# Shaping a minibinder against a DUF4286 protein

The binder covers a β-sheet face, its exposed edge strand and the neighbouring loops and helix of a DUF4286 domain-containing protein from Bacteroidota.

Target sequence: MIIYNVTIQVDWSIHEDWLQWMNSVHIPETLNTGMFTHHRLVRLLEVEETDGPTYAVQYFTPTVFNYHQFKDNFSGYIRQKEIENWGDKMISFATVMQVVDEV

Starting binder: GAAADALDGRVIEVLDNELNVRPGLSPRARRRARRLIYTVLELIIAAIVAGGRRKGLAPAKVRRRVERVRRKFEEKLDEFDREFAAADDDDDDD

Folding the sequences together gives this model.
């Protein structure tokens, strides 16, 4: 299983609007690519929040092939929309992880 | 910790990293981005340690996984610092 984890620093000035946009626009668009089976959105606690809150959105897929299809065909377009809407007030760092432990 | 809970204590390997920012970040945005990379590194290290403990992995195996992740993040930080250090030559900030 692959986790496409995006950790996002959000400026306080856009927080409520950004969260609504994440839930109503960005997450649905990412899921509608068909490359991920589901998502989880969390706010990180016990981190520095002077500049704003920090969130992590996690998208799950069974194969690295699906992630590469997402990266090659969709991620650039999705990222461009982030920049157009929020500029520097939204900063994100993506980490692609493989779960190597099965229960 | 609370920071490790974001990853549910899973045993993971980091395959890739990517910073998603517009070109030409302001000095403030660059500091926020750099801090974000460190925040994520700390969270992932905590998750690797918690997952290894939960599954009873040998300490040496846990240390190797942590070292691989740290190296990947340090490489990304070096790339980030080189890209913006060239733009910062006339900037006297911290």
């Amino acid at each position: 299983m692959i986790i496409y984890n995006v950790t996002i620093q959000v400026d306080w000035s856009i927080h409520e609007d950004w969260l609504q946009w994440m839930n109503s626009v960005h997450i649905p668009e990412t899921l509608n690519t068909g490359m991920f089976t589901h998502h989880r959105l969390v706010r990180l606690l016990e981190v520095e929040e002077t500049d704003g809150p920090t969130y992590a959105v996690q998208y799950f897929t069974p194969t690295v092939f699906n992630y590469h299809q997402f990266k090659d065909n969709f991620s650039g377009y999705i990222r461009q929309k982030e920049i157009e809407n929020w500029g520097d007030k939204m900063i994100s760092f993506a980490t692609v992880m493989q779960v190597v432990d099965e229960v | 910790g609370a920071a490790a809970d974001a990853l549910d204590g899973r045993v993971i390997e980091v395959l890739d990293n990517e910073l998603n920012v517009r070109p030409g970040l302001s000095p403030r945005a660059r500091r926020r981005a750099r801090r974000l990379i460190y925040t994520v590194l700390e969270l992932i290290i905590a998750a690797i340690v918690a997952g290894g403990r939960r599954k009873g992995l040998a300490p040496a195996k846990v240390r190797r996984r942590v070292e691989r992740v740290r190296r990947k993040f340090e490489e990304k930080l070096d790339e980030f610092d080189r890209e913006f250090a060239a733009a910062d030559d006339d900037d006297d900030d911290d």

The 94-residue binder pairs a strand with target residues S92 to Q98 and lays its first helix across the sheet. All structures and binding changes here come from a computational assessment of predicted interfaces, not from measurement. Each mutant is made from the best design so far and compared with it.

## N17->S/R28->K/A29->K/F73->M

Would these replacements tighten or loosen the grip on the target?

Result: Neither, by prediction, so they are not kept. Binder K28 lacks arginine's salt bridge to target D11, but binder K29 forms one, possibly compensating. Binder S17 trades a hydrogen bond with target T95 for simple contact, while binder M73 still meets target F93.

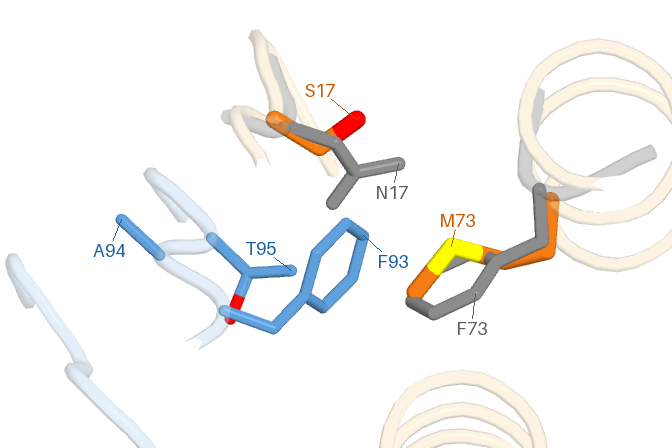
N17->S/F73->M beside target F93, A94 and T95, with old side chains gray, new ones orange and target residues blue. The close-ups each come from a single predicted structure, whose polar contacts are dashed; the discussion ignores those that don't recur across predictions.

## N17->M

Would the binder bind better or worse after N17->M?

Result: Better, as modelled, and M17 is carried forward. This strand residue gives up its hydrogen bond to target T95 and rests against both F93 and T95. A flexible, nonpolar side chain plausibly suits their aromatic ring and methyl group.

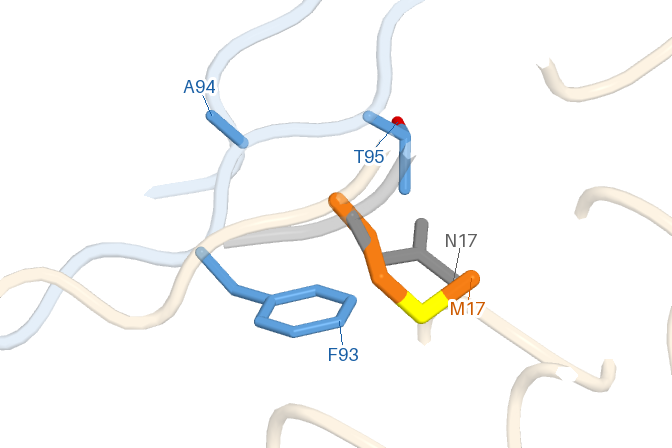
N17->M beside target F93, A94 and T95.

## A6->S/E13->N/L19->R/R28->F

What is this combination likely to do to binding?

Result: It is predicted to diminish it and is dropped. Binder F28 cannot form arginine's salt bridges to target D11 and D51, and binder N13 loses contact with target V100. Binder R19 puts a charge beside target F93, while binder position 6 loses its backbone hydrogen bond to target R40. Any of these could contribute.

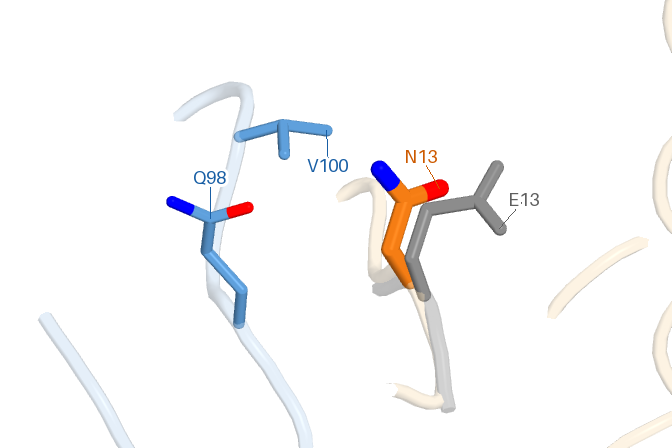
E13->N beside target Q98 and V100.

## I12->K/E18->L/R28->Y/R32->Y

Is complex formation favoured or disfavoured by these replacements?

Result: Strongly disfavoured in the prediction, so they are discarded. The mutant cannot be placed reliably, leaving its contacts unknown. Removing salt bridges to target R79, D11 and D51 while adding charge near nonpolar M97 and V99 may be too much together.

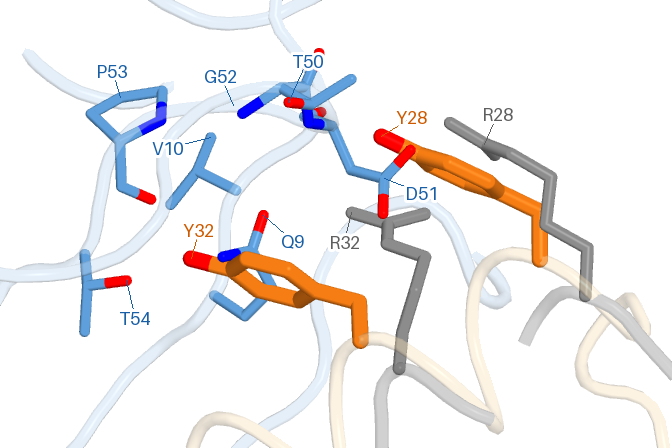
R32->Y/R28->Y, laid onto the earlier design's pose, near target Q9 and D51.

## I37->V

Could you tell me whether I37->V tends to improve or spoil binding?

Result: It is expected to do neither, so I37 stays. The smaller valine still reaches target F93 from the first helix, suggesting that isoleucine's extra carbon is dispensable.

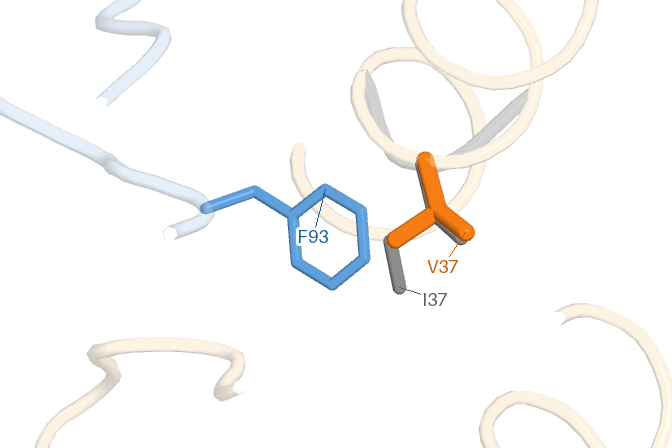
I37->V beside target F93.

## E18->D

Would E18->D tighten or loosen the grip?

Result: Neither, as computed, and E18 remains. Though shorter, aspartate preserves this strand position's salt bridge to target R79 and backbone hydrogen bond with A94.

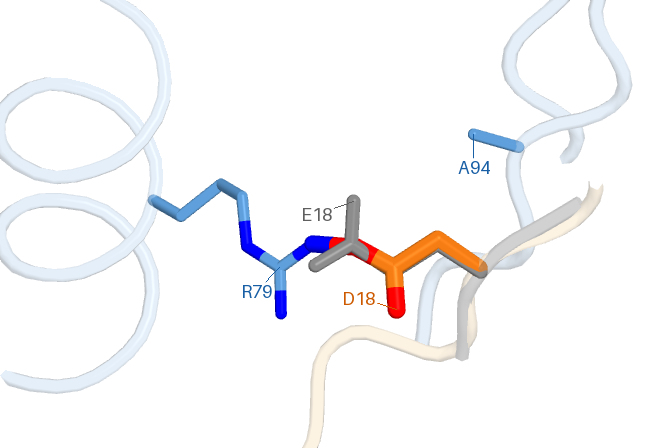
E18->D beside target R79 and A94.

## S26->A

Would binding be better or worse after S26->A?

Result: Neither; predicted binding is similar, so S26 stays. Either side chain in this binder loop only grazes target D88, so the hydroxyl seems to add little.

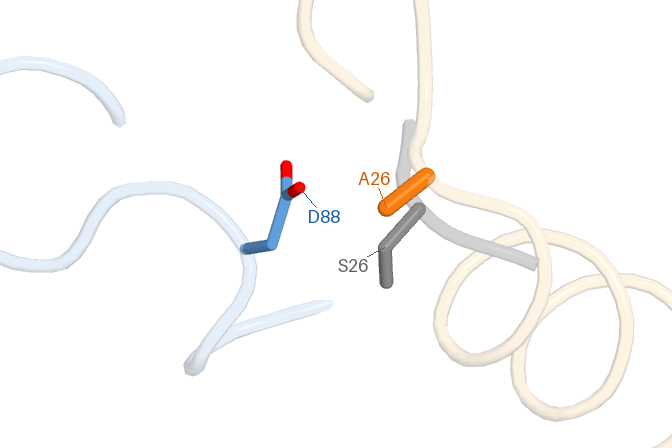
S26->A beside target D88.

## R10->L

What is R10->L likely to do to binding?

Result: Likely nothing, the model suggests, and R10 is retained. This loop residue stays against target V99 and exchanges M1 for E102. New backbone hydrogen bonds form with the target's tail, but binder I44 loses target M97, perhaps offsetting them.

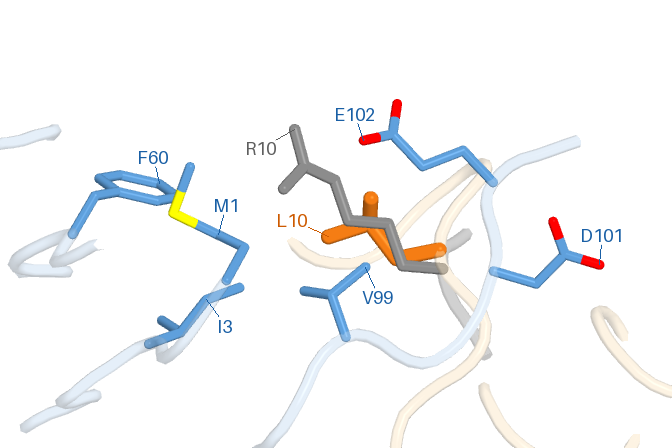
R10->L near target M1, V99 and E102.

## E13->F/N20->Y/R28->H/R65->V

Is complex formation favoured or disfavoured by this set?

Result: Neither; modelled formation is about the same, and the set is not kept. Binder Y20 hydrogen-bonds to target Y4 instead of E82 and spreads over V6, R79, S92 and A94. Meanwhile, binder H28 has only a hydrogen bond to target D51, and binder E18 loses its salt bridge to target R79. Gains and losses may cancel.

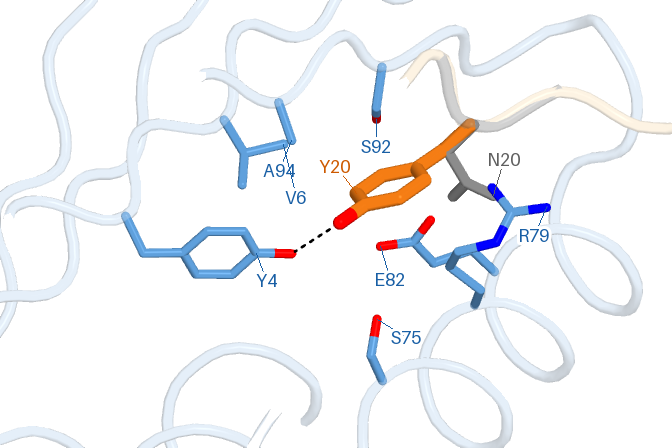
N20->Y among target Y4, V6, R79, E82, S92 and A94.

## A29->T

Does A29->T tend to improve or spoil binding?

Result: It is predicted to improve it, and T29 is carried forward. Alanine in this first-helix position leans on target D88, whereas threonine only brushes D88 and I91. Binder D5 gains a backbone hydrogen bond to target R40, but binder R32 loses its salt bridge to target D11. These contacts do not clearly explain the gain.

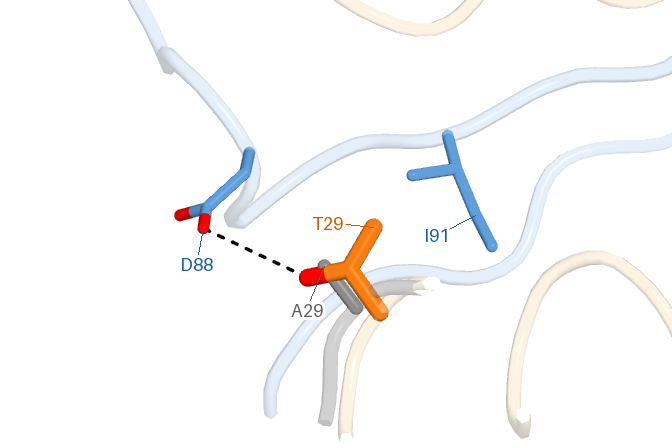
A29->T beside target D88 and I91.

## V11->L

Would V11->L tighten or loosen the grip?

Result: Neither, by prediction, so it is not adopted here. Like valine, leucine in this loop lies against target V100 and hydrogen-bonds to it backbone to backbone.

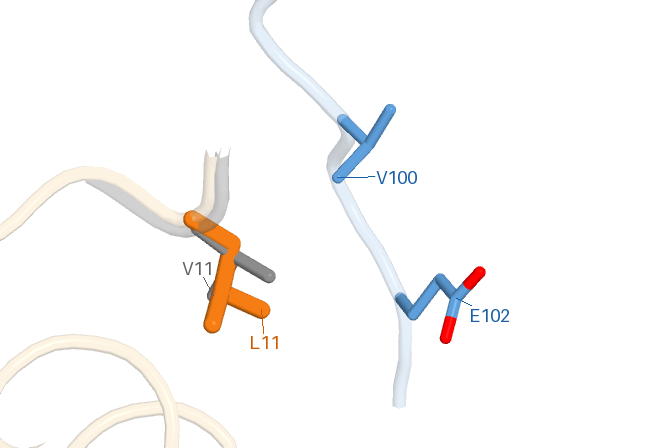
V11->L beside target V100 and E102.

## M17->I

Would the binder bind better or worse after M17->I?

Result: Worse, as modelled, so M17 stays. Isoleucine keeps contact with target F93 but loses T95, and binder contacts shift elsewhere too. Both side chains are nonpolar, which suggests that reach and shape matter at this strand position.

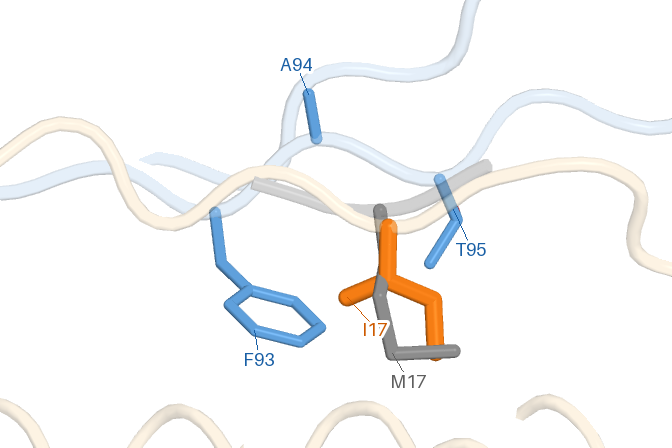
M17->I beside target F93, A94 and T95.

## R28->K

What is R28->K likely to do to binding?

Result: Little change is expected, and R28 remains. From the first helix, lysine keeps the salt bridge to target D51 but not D11, so the latter appears dispensable.

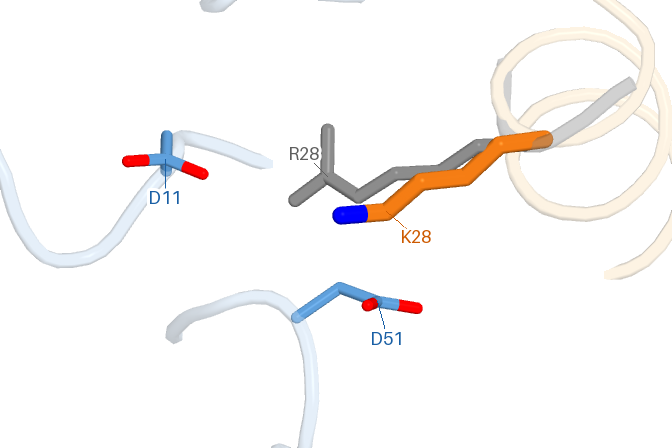
R28->K beside target D11 and D51.

## L57->I

Is complex formation favoured or disfavoured by L57->I?

Result: Neither, as computed, so L57 stays. Leucine in this loop touches target E102, while isoleucine makes no lasting contact. That peripheral interaction probably contributes little.

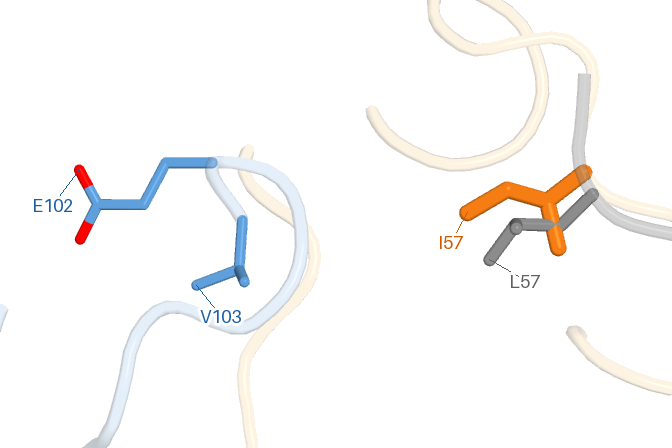
L57->I near target E102 and V103.

## L7->V/L19->E/V21->A/F73->M

Could you say whether these replacements tend to improve or spoil binding?

Result: They are predicted to spoil it and are dropped. Binder V7 and M73 preserve contacts with target M97 and F93, respectively. However, binder E19 brings a charge against target F93, binder A21 no longer reaches target I91, and binder N20 loses its backbone pairing with target S92. This end of the strand may be unsettled, though no single replacement can be blamed.

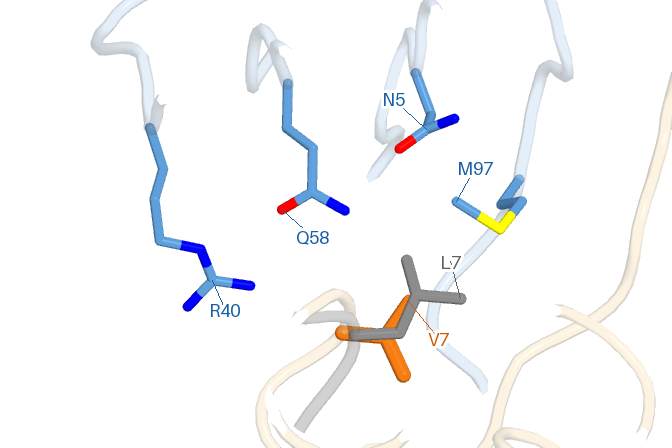
L7->V near target N5, R40, Q58 and M97.

## F73->I

Would F73->I tighten or loosen the grip?

Result: Neither, in the model, and F73 is retained. Isoleucine still meets target F93 from the second helix, so an aromatic ring seems unnecessary here.

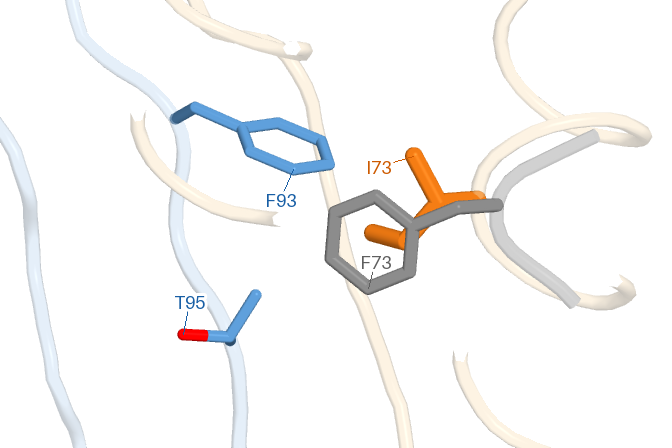
F73->I beside target F93 and T95.

## G1->S/A4->N/V11->L/R65->H

Would binding be better or worse after these replacements?

Result: Better, by prediction, and all are kept. Unlike alanine, binder N4 settles against target L44 and L45, hydrogen-bonding to the L45 backbone. Binder L11 now touches target V100 through V103. Binder H65 exchanges a salt bridge with target E102 for contact with V103, while binder S1 has no stable partner. V11->L alone changed little, so the gain presumably needs one or more of the others.

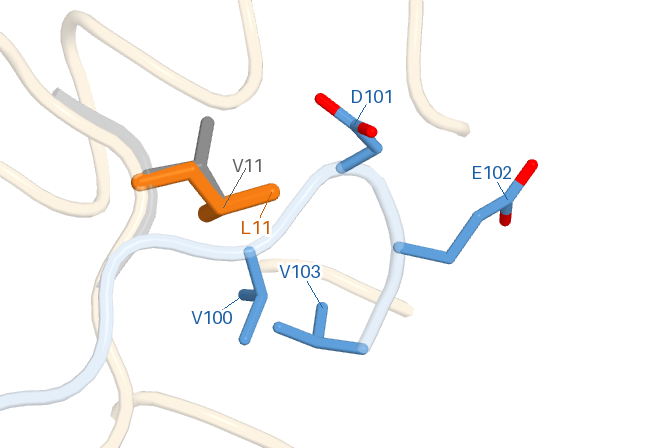
V11->L beside target V100, D101, E102 and V103.

## What does this target want from a binder?

The overall best design carries G1->S/A4->N/V11->L/N17->M/A29->T/R65->H. It has a confidently modelled interface and is predicted to bind far better than the start.

Final binder: SAANDALDGRLIEVLDMELNVRPGLSPRTRRRARRLIYTVLELIIAAIVAGGRRKGLAPAKVRRHVERVRRKFEEKLDEFDREFAAADDDDDDD

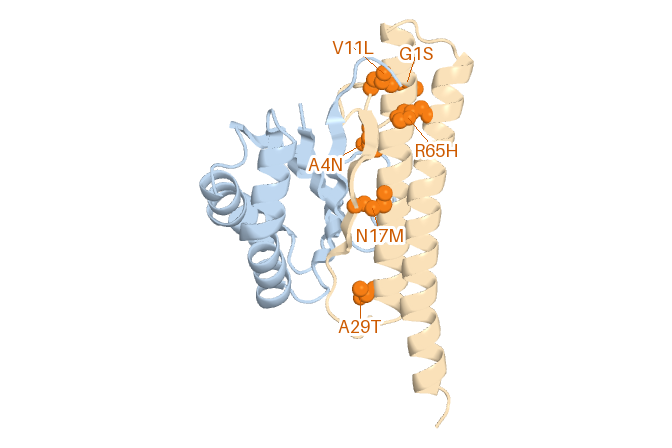
The final complex, with the target pale blue, the binder pale orange and side chains that differ from the start as orange spheres.

The predictions favour a binder strand paired along target S92 to Q98, with nonpolar side chains covering target F93, T95 and M97. Binder L7, I12, M17, L19, L36, I37, V40, I44 and F73 supply that cover. Methionine is preferred to asparagine or isoleucine at binder position 17, while 37 and 73 tolerate smaller nonpolar residues. Threonine is preferred to alanine at 29, for unclear reasons.

Around this core, the favoured designs match charges: binder D8, D16 and E18 face target R40, K71 and R79, and binder R22, R28 and R35 face target D88, D11 and D51. Contacts from binder N4 to the target's L45 loop, and from binder L11 and H65 to its tail, may also help.

Judging from combined replacements only, the predictions caution against charges at binder positions 12 and 19, shrinking binder V21, and stripping away several salt bridges at once.